# Shaping a nanobody against a NadR/Ttd14 AAA domain

The target is a bacterial NadR/Ttd14 AAA domain-containing protein.

Target sequence: MRQHRRFLITGCSGGGKSTLTQALARAGYATVPEPGRRIVKEERAGSGRALPWVDPEGFARRALEMATRDLEGAGAVDTFFDRGTLDAHVALHHLTGAPVPGEWPYSQPVFCVPPWREIFVNDAERMHDFGVAEAEYRRILTALGASEVQYHIVPKLSVEERLAFVLERI

Starting nanobody, numbered sequentially along the chain: EVQLVESGGGLVQAGGSLGLSCSASGLISSSAPRGWYRQAPGKQREFVARITGRGITEYADTVKGRFTISRDNAKNTVYLQMNSLKPEDTAVYYCSSGFWEFWEYWGQGTLVTVSS

Folding the sequences together gives this model.
């Protein structure tokens, strides 16, 4: 029987998930980095056959496998996941039409980061992704809304305030 | 090597139409998602339209109903049909390929100028 909580941080790219995850780690929580960047790093050092622009379906399935292993392998402590099986299933649905599960193997609540134009204005290299981030966010909200999971939208505030928001709700 | 090449840009009167195309070569999968983005002088690059390998489309609100993205997977080519053009559509239009948050391949762009 699992006694330790598994919190998902989901939402769009560029919405501050990694910054929030780093703040949680500094506060003493176990954290797991997102699958996608790990897969890209591995594929660039290897065959490259699962790179997102070479085989996007294979990439997304590998992200699902990695997120599943991350959950199963998490230690005996409360752990925050930067993306998870939800994010991979939403990506697979977008690519292939495959059904999205109606329930998720994460502790409630789930935390969802919104698209955040003010960050993109302060970091010009991210502005080219804002429309992608908006579309991704809407797909993730649709998946959350179709399930019975409790979730919160992380507010567009400082990293310290976002950390407090999360910690007040677990 | 991987290349994305846009074509079809030019000068067009407001209310007119223009078709852009973007061909891919190299290791970009014919099933990989494609996108169109645009950048007006002195502005940030903005999303215009995206299409998956299976034909699922998404559009920026500013172009919905006027622009249509389509693809021909056999030619590894994506198209943007732009109708009812406005002066604010004037920009360099870029084609990109990627998936999820990993959009690393970009064309050099094609200029569209819409005169009033």
């Amino acid at each position: 029987m699992r006694q330790h909580r598994r919190f998902l941080i989901t939402g769009c790219s560029g919405g501050g998930k990694s910054t929030l995850t780093q703040a949680l780690a500094r506060a003493g929580y176990a954290t797991v980095p997102e699958p996608g960047r790990r897969i890209v790093k591995e594929e660039r050092a290897g065959s490259g056959r699962a790179l997102p622009w070479v085989d996007p379906e294979g990439f997304a399935r590998r992200a699902l496998e990695m997120a599943t292993r991350d959950l199963e392998g998490a230690g005996a402590v409360d752990t925050f996941f930067d993306r998870g099986t939800l994010d991979a299933h939403v990506a697979l649905h977008h690519l292939t039409g495959a059904p999205v599960p109606g329930e998720w193997p994460y502790s409630q609540p789930v935390f969802c980061v919104p698209p955040w134009r003010e960050i993109f204005v302060n970091d010009a290299e991210r502005m080219h992704d804002f429309g992608v981030a908006e579309a991704e966010y809407r797909r993730i909200l649709t998946a959350l809304g179709a399930s019975e999971v409790q979730y919160h939208i992380v507010p567009k505030l400082s990293v310290e305030e976002r950390l407090a928001f999360v910690l007040e709700r677990i | 090597e991987v290349q994305l090449v846009e074509s079809g840009g030019g000068l067009v009167q407001a209310g007119g139409s223009l078709g852009l195309s973007c061909s891919a070569s190299g290791l970009i999968s014919s099933s990989a998602p494609r996108g169109w983005y645009r950048q007006a002088p002195g502005k940030q690059r903005e999303f215009v339209a995206r299409i998956t390998g299976r034909g699922i489309t998404e559009y920026a609100d500013t172009v919905k109903g006027r622009f249509t993205i389509s693809r021909d997977n056999a030619k590894n080519t994506v198209y943007l049909q732009m109708n009812s053009l406005k002066p604010e559509d004037t920009a360099v239009y870029y084609c990109s390929s990627g998936f999820w948050e990993f959009w690393e391949y970009w064309g050099q762009g094609t200029l569209v100028t819409v005169s009033s």

All structures and effects described here come from a structure prediction model rather than from measurement, and real binding may differ.

## The CDR3 loop

Trial 1 makes W100->Y in the binder's CDR3, and the calculation disfavors it. Tyrosine keeps an aromatic ring but offers less surface than tryptophan and adds a hydroxyl. The model cannot place either the starting design or the variant reliably on the target, so there are no contacts to explain the difference. The starting design remains the incumbent, the best design so far and the one on which the next substitution is made.

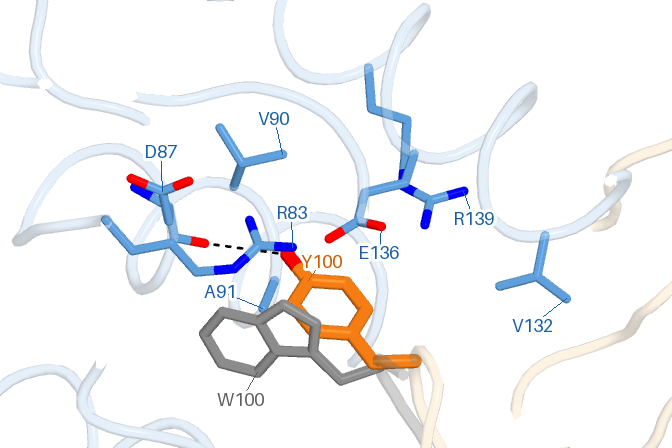
W100->Y with target residues including R83, D87 and E136, shown, as in every close-up, with the old side chain gray, the new one orange and the target's residues blue. Each close-up shows one of several predicted models, with close polar atoms joined by dashes; a bond that most other predictions lack is treated as absent in the text.

Trial 2, G98->P, gives a design that is less likely to bind, by the model. This CDR3 substitution exchanges the most flexible residue for the most constrained and removes a backbone NH. Proline may restrict the loop unhelpfully, but with no dependable pose before or after, that is only a guess. G98 stays.

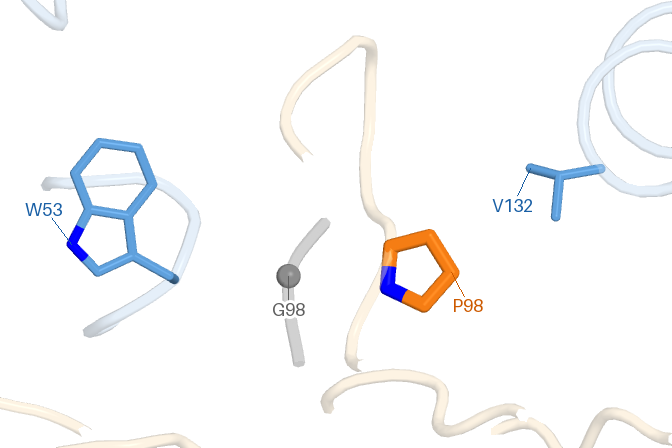
G98->P with target residues W53 and V132.

Trial 3 introduces Y105->H at the end of CDR3 and is favored by the calculation. The nanobody now takes a defined position, in which H105 lies against target W53 and forms a hydrogen bond with it. Histidine has a compact, flat ring whose nitrogens can donate or accept a hydrogen bond, which plausibly suits a place beside a tryptophan. The earlier design has no reliable pose, so what the tyrosine was doing is unknown. The H105 design becomes the incumbent.

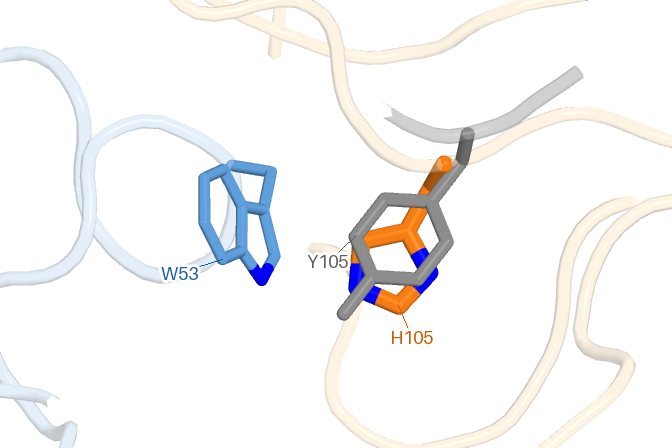
Y105->H with target residue W53.

## CDR2 and the loops around it

Trial 4 combines R54->G/E104->G, and the model rates the result less likely to bind. In the incumbent, R54 of CDR2 donates a hydrogen bond to the backbone of target H93 and rests on target T96. E104 of CDR3 forms a salt bridge with target R44 and leans on target W53. Glycine removes both side chains and loosens both loops, and the variant has no settled placement. Either substitution could be responsible, and neither is kept.

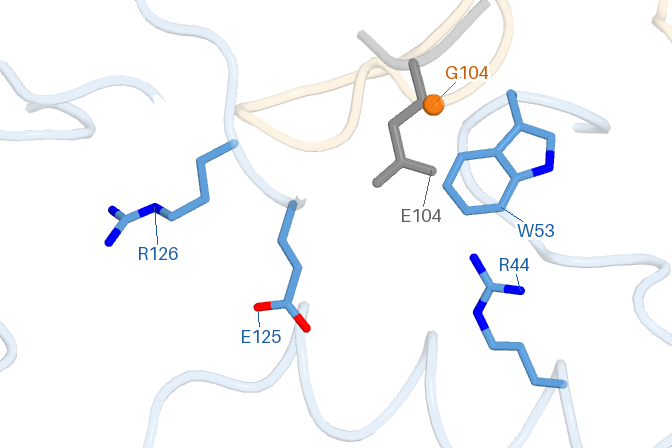
E104->G with target residues R44, W53, E125 and R126.

Trial 5 tests I28->F/I56->L, which the calculation disfavors. Binder I28, in CDR1, only grazes target W53, while binder I56, in CDR2, sits against target H94. Both replacements are hydrophobic, but phenylalanine is bulkier and leucine branches farther from the backbone. The pose becomes uncertain, which suggests that shape matters at one or both positions, although these modest contacts do not say which.

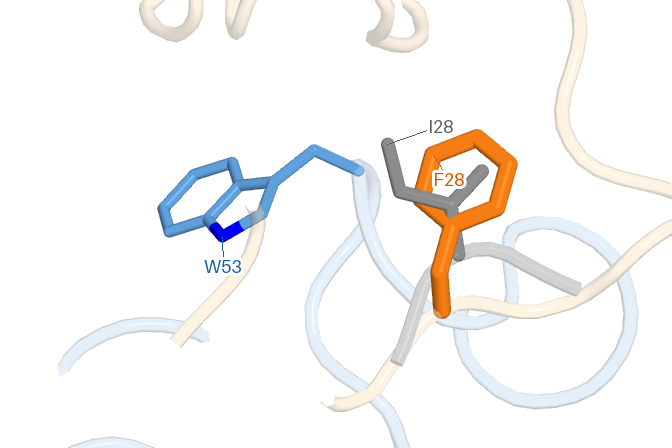
I28->F with target residue W53.

In trial 6, E58->P/F102->W is strongly disfavored. The incumbent's E58, in CDR2, touches target H94 and pairs its charge with target R139. Its F102, in CDR3, nestles among target G36, R37, V40, P52 and F59, a largely nonpolar surface well matched to a phenyl ring. Proline cannot make the salt bridge, and tryptophan may be too large for that space. The model no longer finds a convincing arrangement, and the two effects cannot be separated.

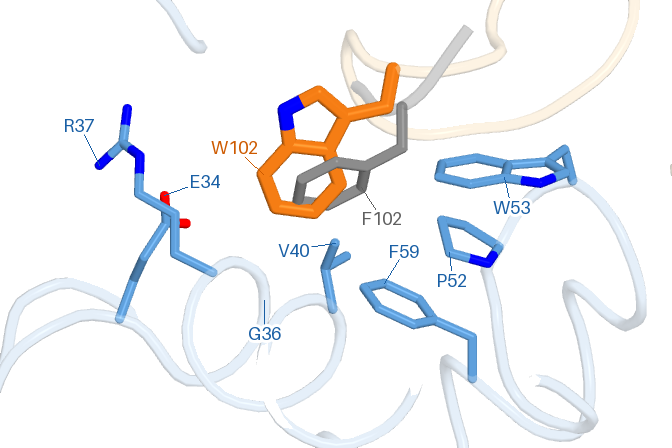
F102->W with target residues including G36, R37, V40, P52 and F59.

Trial 7, S29->L/F102->A, leaves the nanobody far less likely to bind, by the model. Binder S29, in CDR1, makes only glancing contact with target W53 and V54, and leucine adds bulk there. Alanine at binder position 102 removes the ring that covers target V40, P52 and F59. The variant cannot be placed with confidence. Losing the ring is the more obvious explanation, though the change in CDR1 may contribute.

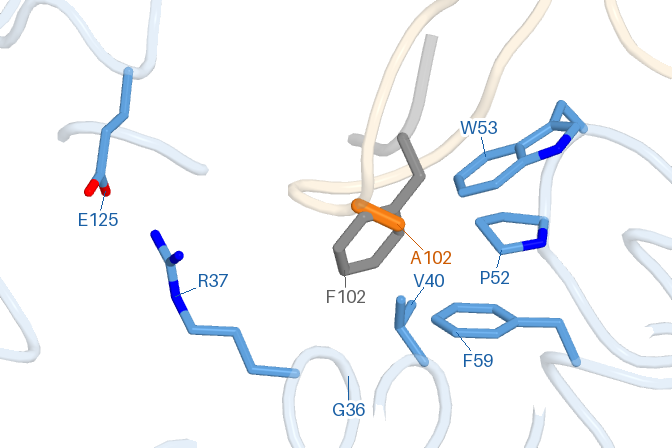
F102->A with target residues including R37, V40, P52 and F59.

Trial 8 makes S29->D/R54->E, and the calculation disfavors it by a wide margin. Aspartate puts a charge where the binder's serine brushes the nonpolar target residues W53 and V54. Glutamate reverses the charge of binder R54, and its side chain cannot donate a hydrogen bond to the backbone of target H93. Carboxylates are costly to take out of water without a partner, which may be why no reliable pose remains. The incumbent still differs from the start only by Y105->H.

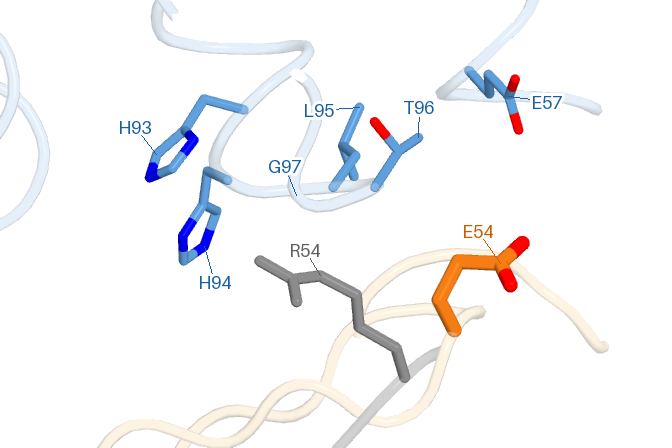
R54->E with target residues including E57, H93, H94 and T96.

## Polar side chains along CDR3

Trial 9 is the single substitution E104->S, and by the model it makes binding far less likely. Serine is short and neutral, so it cannot reproduce the salt bridge from binder E104 to target R44, and it offers less surface to target W53. The predicted complex loses its definition. Here the effect belongs to one substitution, and a reasonable inference is that this incumbent depends on the glutamate's charge or reach. E104 is retained.

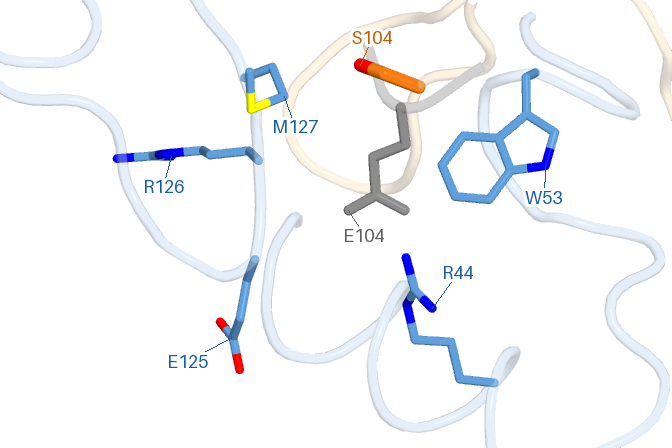
E104->S, with the variant laid onto the earlier design's pose, beside target residues including R44, W53 and R126.

Trial 10 changes two neighbors, E101->Q/F102->T, and is heavily disfavored. Binder E101 hydrogen bonds to target S13 and forms a salt bridge with target R83, while lying close to the like charge of target E34. Glutamine would ease that repulsion but give up the salt bridge. Threonine is much smaller and more polar than the phenylalanine lying against target V40 and F59. No trustworthy pose emerges, and either loss could account for that.

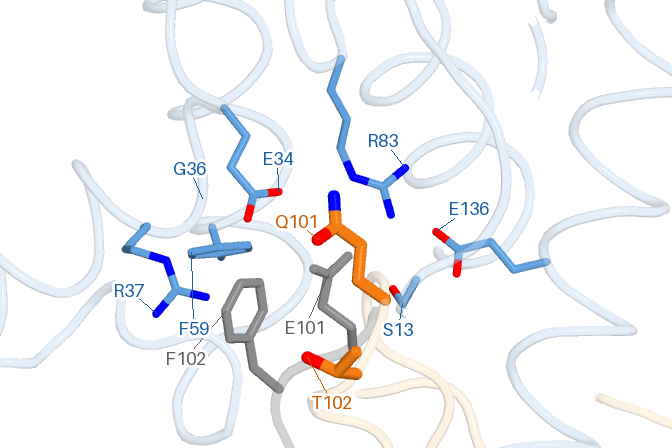
E101->Q/F102->T with target residues including S13, E34, F59 and R83.

With R54->Y/S97->T, trial 11 produces a design the model finds less likely to bind. Tyrosine puts a rigid, neutral ring in place of the flexible arginine that reaches target H93 and T96. Threonine adds a methyl group at the base of CDR3, where binder S97 lightly touches target W53. The variant's placement is uncertain. Glycine, glutamate and tyrosine at binder position 54 have now all appeared in disfavored designs, but always alongside another substitution, so the arginine is not shown to be essential.

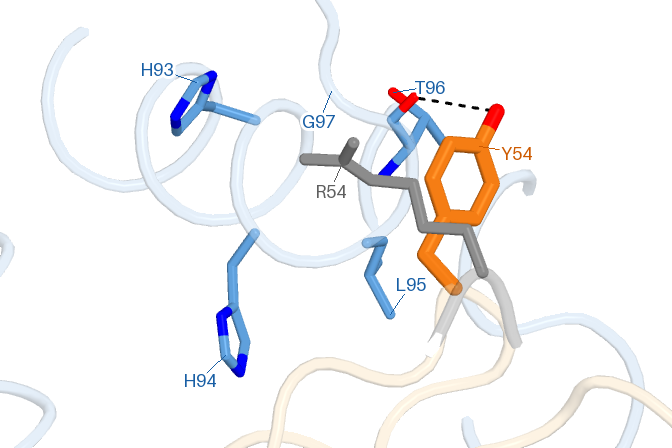
R54->Y with target residues H93 through G97.

## CDR1 and the charges of CDR3

Trial 12 makes S29->A/P33->I, both in CDR1, and is strongly favored by the calculation. Where S29 only skimmed the target, A29 forms a backbone-to-backbone hydrogen bond with target V54. Binder P33 lay against target P56 and L95, and I33 keeps the contact with L95, a natural pairing of aliphatic side chains.

The interface also shifts elsewhere. Binder S97 gains a hydrogen bond to the backbone of target W53, while binder A32, F99 and W100 lose their respective contacts with target P56, A60 and A63. The substitutions may let the binder settle against the target's main chain at W53 and V54, trading some packing for hydrogen bonds. Neither can be credited alone, and both join H105 in the new incumbent.

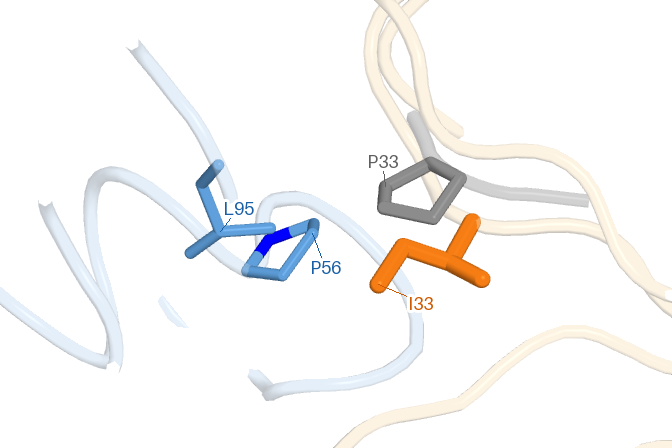
P33->I with target residues P56 and L95.

Trial 13, T52->S/E101->L, is far less likely to bind, by the model. Serine removes a methyl group from binder T52, which rests on target H94 from CDR2. Leucine can make neither the side-chain hydrogen bond of binder E101 to target S13 nor its salt bridge with target R83, and it brings a nonpolar group into a charged neighborhood. The model loses confidence in the pose. As in trial 10, the result is consistent with a need for the carboxylate, without isolating it.

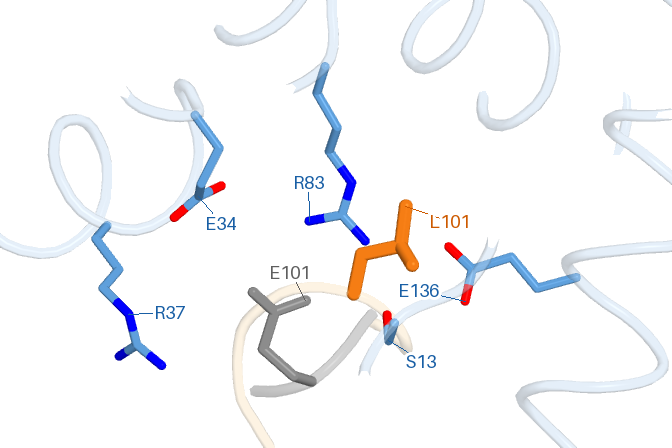
E101->L, with the variant laid onto the earlier design's pose, beside target residues including S13, E34 and R83.

Trial 14 pairs E104->S/H105->D, and the calculation favors it. Binder S104 still lies against target W53, but the salt bridge to target R44 is gone. Binder D105 gives up the histidine's hydrogen bond and packing with target W53 and just reaches target R126. Elsewhere, binder S31 gains a hydrogen bond to target D55. Binder F47 and T52 leave target V132 and H94, respectively, and binder E58 loses its salt bridge with target R139.

These contacts do not readily explain the gain, and E104->S alone was strongly disfavored in trial 9. Perhaps D105 preserves a useful negative charge near the target's arginines, or perhaps the CDR1 substitutions acquired since then make E104 dispensable. The same substitution can evidently fare differently in different company. Both changes are carried into the incumbent.

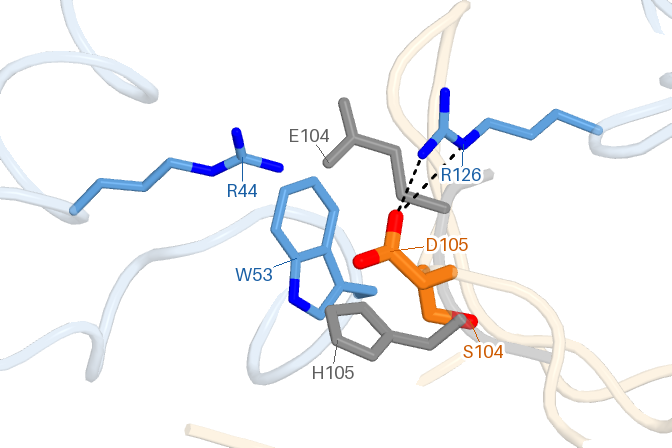
E104->S/H105->D with target residues R44, W53 and R126.

## CDR1 beside target V54

Trial 15 applies I28->P/A29->D and is strongly disfavored by the calculation. Binder P28 rests on target V54, where I28 only brushed target W53 and V54. Binder D29, however, keeps no consistent contact, whereas A29 had its backbone hydrogen bond to target V54 and lay against target D55. Repulsion between the two aspartates is a plausible cause, and proline may also bend the loop out of register. The incumbent is unchanged.

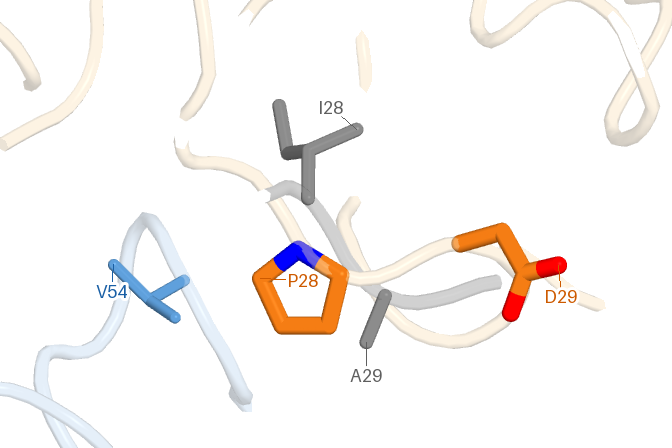
I28->P/A29->D, with the old binder laid onto the new pose, beside target residue V54.

Trial 16 tries I28->Y alone, and the model judges binding less likely. The tyrosine makes only marginal contact with target V54 and loses the isoleucine's light touch on target W53. The larger ring thus gains no packing, although such faint contacts explain little. Isoleucine may instead help the loop hold its shape, an inference that also fits the designs containing phenylalanine or proline here. I28 stays.

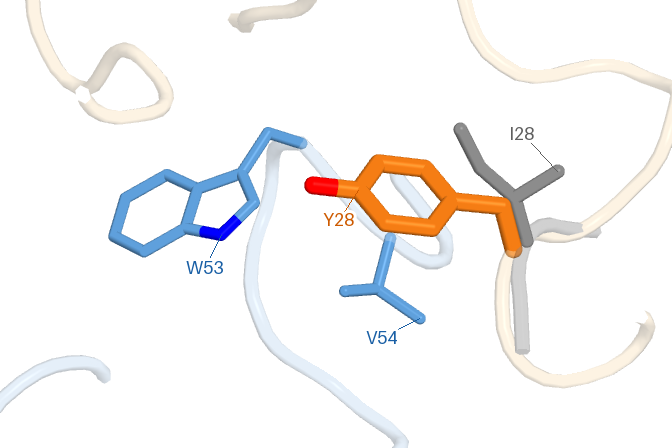
I28->Y with target residues W53 and V54.

Trial 17, A29->G, is disfavored by the calculation. The backbone hydrogen bond with target V54 survives, as it needs no side chain, but the contact with target D55 disappears along with the methyl group. Alanine probably supplies a little packing and restrains the backbone, without the bulk of leucine or the polarity of serine and aspartate. A29 is kept.

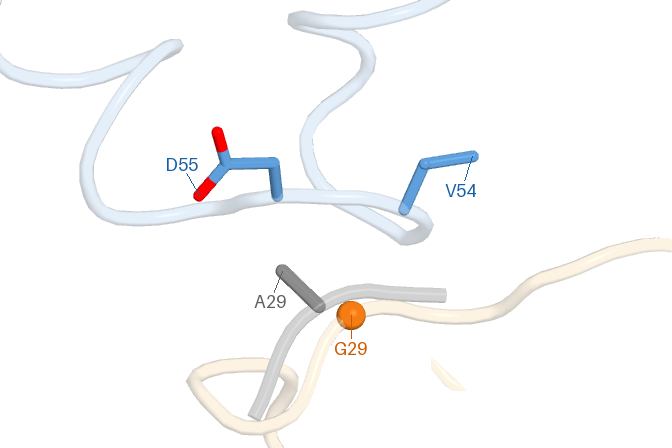
A29->G with target residues V54 and D55.

## The interface as a whole

The best design overall is the incumbent from trial 14, which carries S29->A/P33->I/E104->S/Y105->D relative to the start. By the model, it is far more likely to bind than the starting nanobody, and its interface is predicted with confidence.

Final sequence: EVQLVESGGGLVQAGGSLGLSCSASGLIASSAIRGWYRQAPGKQREFVARITGRGITEYADTVKGRFTISRDNAKNTVYLQMNSLKPEDTAVYYCSSGFWEFWSDWGQGTLVTVSS

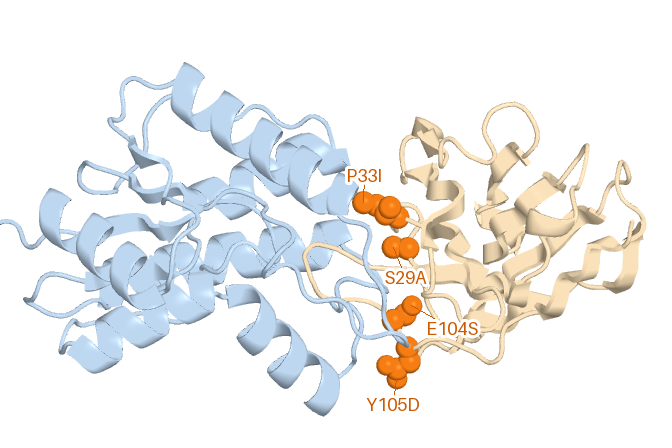
The whole final complex, with the target pale blue, the binder pale orange and the side chains that differ from the start as orange spheres.

The predictions favor a binder built around an aromatic CDR3. Binder F99 lies among target P52, P56, F59, A91 and L95, and binder W100 covers target F59, A63, R83 and D87. Binder F102 fits against the target surface around G36, R37, V40, P52, W53 and F59, while binder W103 hydrogen bonds to target H128. Among these rings, an acidic side chain at binder position 101 engages target S13 and R83. Outside CDR3, binder R45, F47 and W106 meet the target loop containing R126, M127 and D129, and binder R50 forms a salt bridge with target D129.

Along the target loop from W53 to P56, the predictions favor small binder residues: alanine at 29 for a close approach to the backbone, serines at 31 and 97 for hydrogen bonds, and serine at 104 when accompanied by aspartate at 105. The preferred CDR1 also keeps isoleucine at 28 and, together with A29, places isoleucine at 33 against target L95.

The clearest things to avoid, each disfavored as a single substitution in the design where it was tried, are tyrosine at binder position 28 or 100, glycine at 29, proline at 98, and serine at 104 without the accompanying changes. Paired substitutions argue, less directly, against resizing F102, removing the charge of E101, replacing R54, or putting a bulky or acidic side chain at position 29.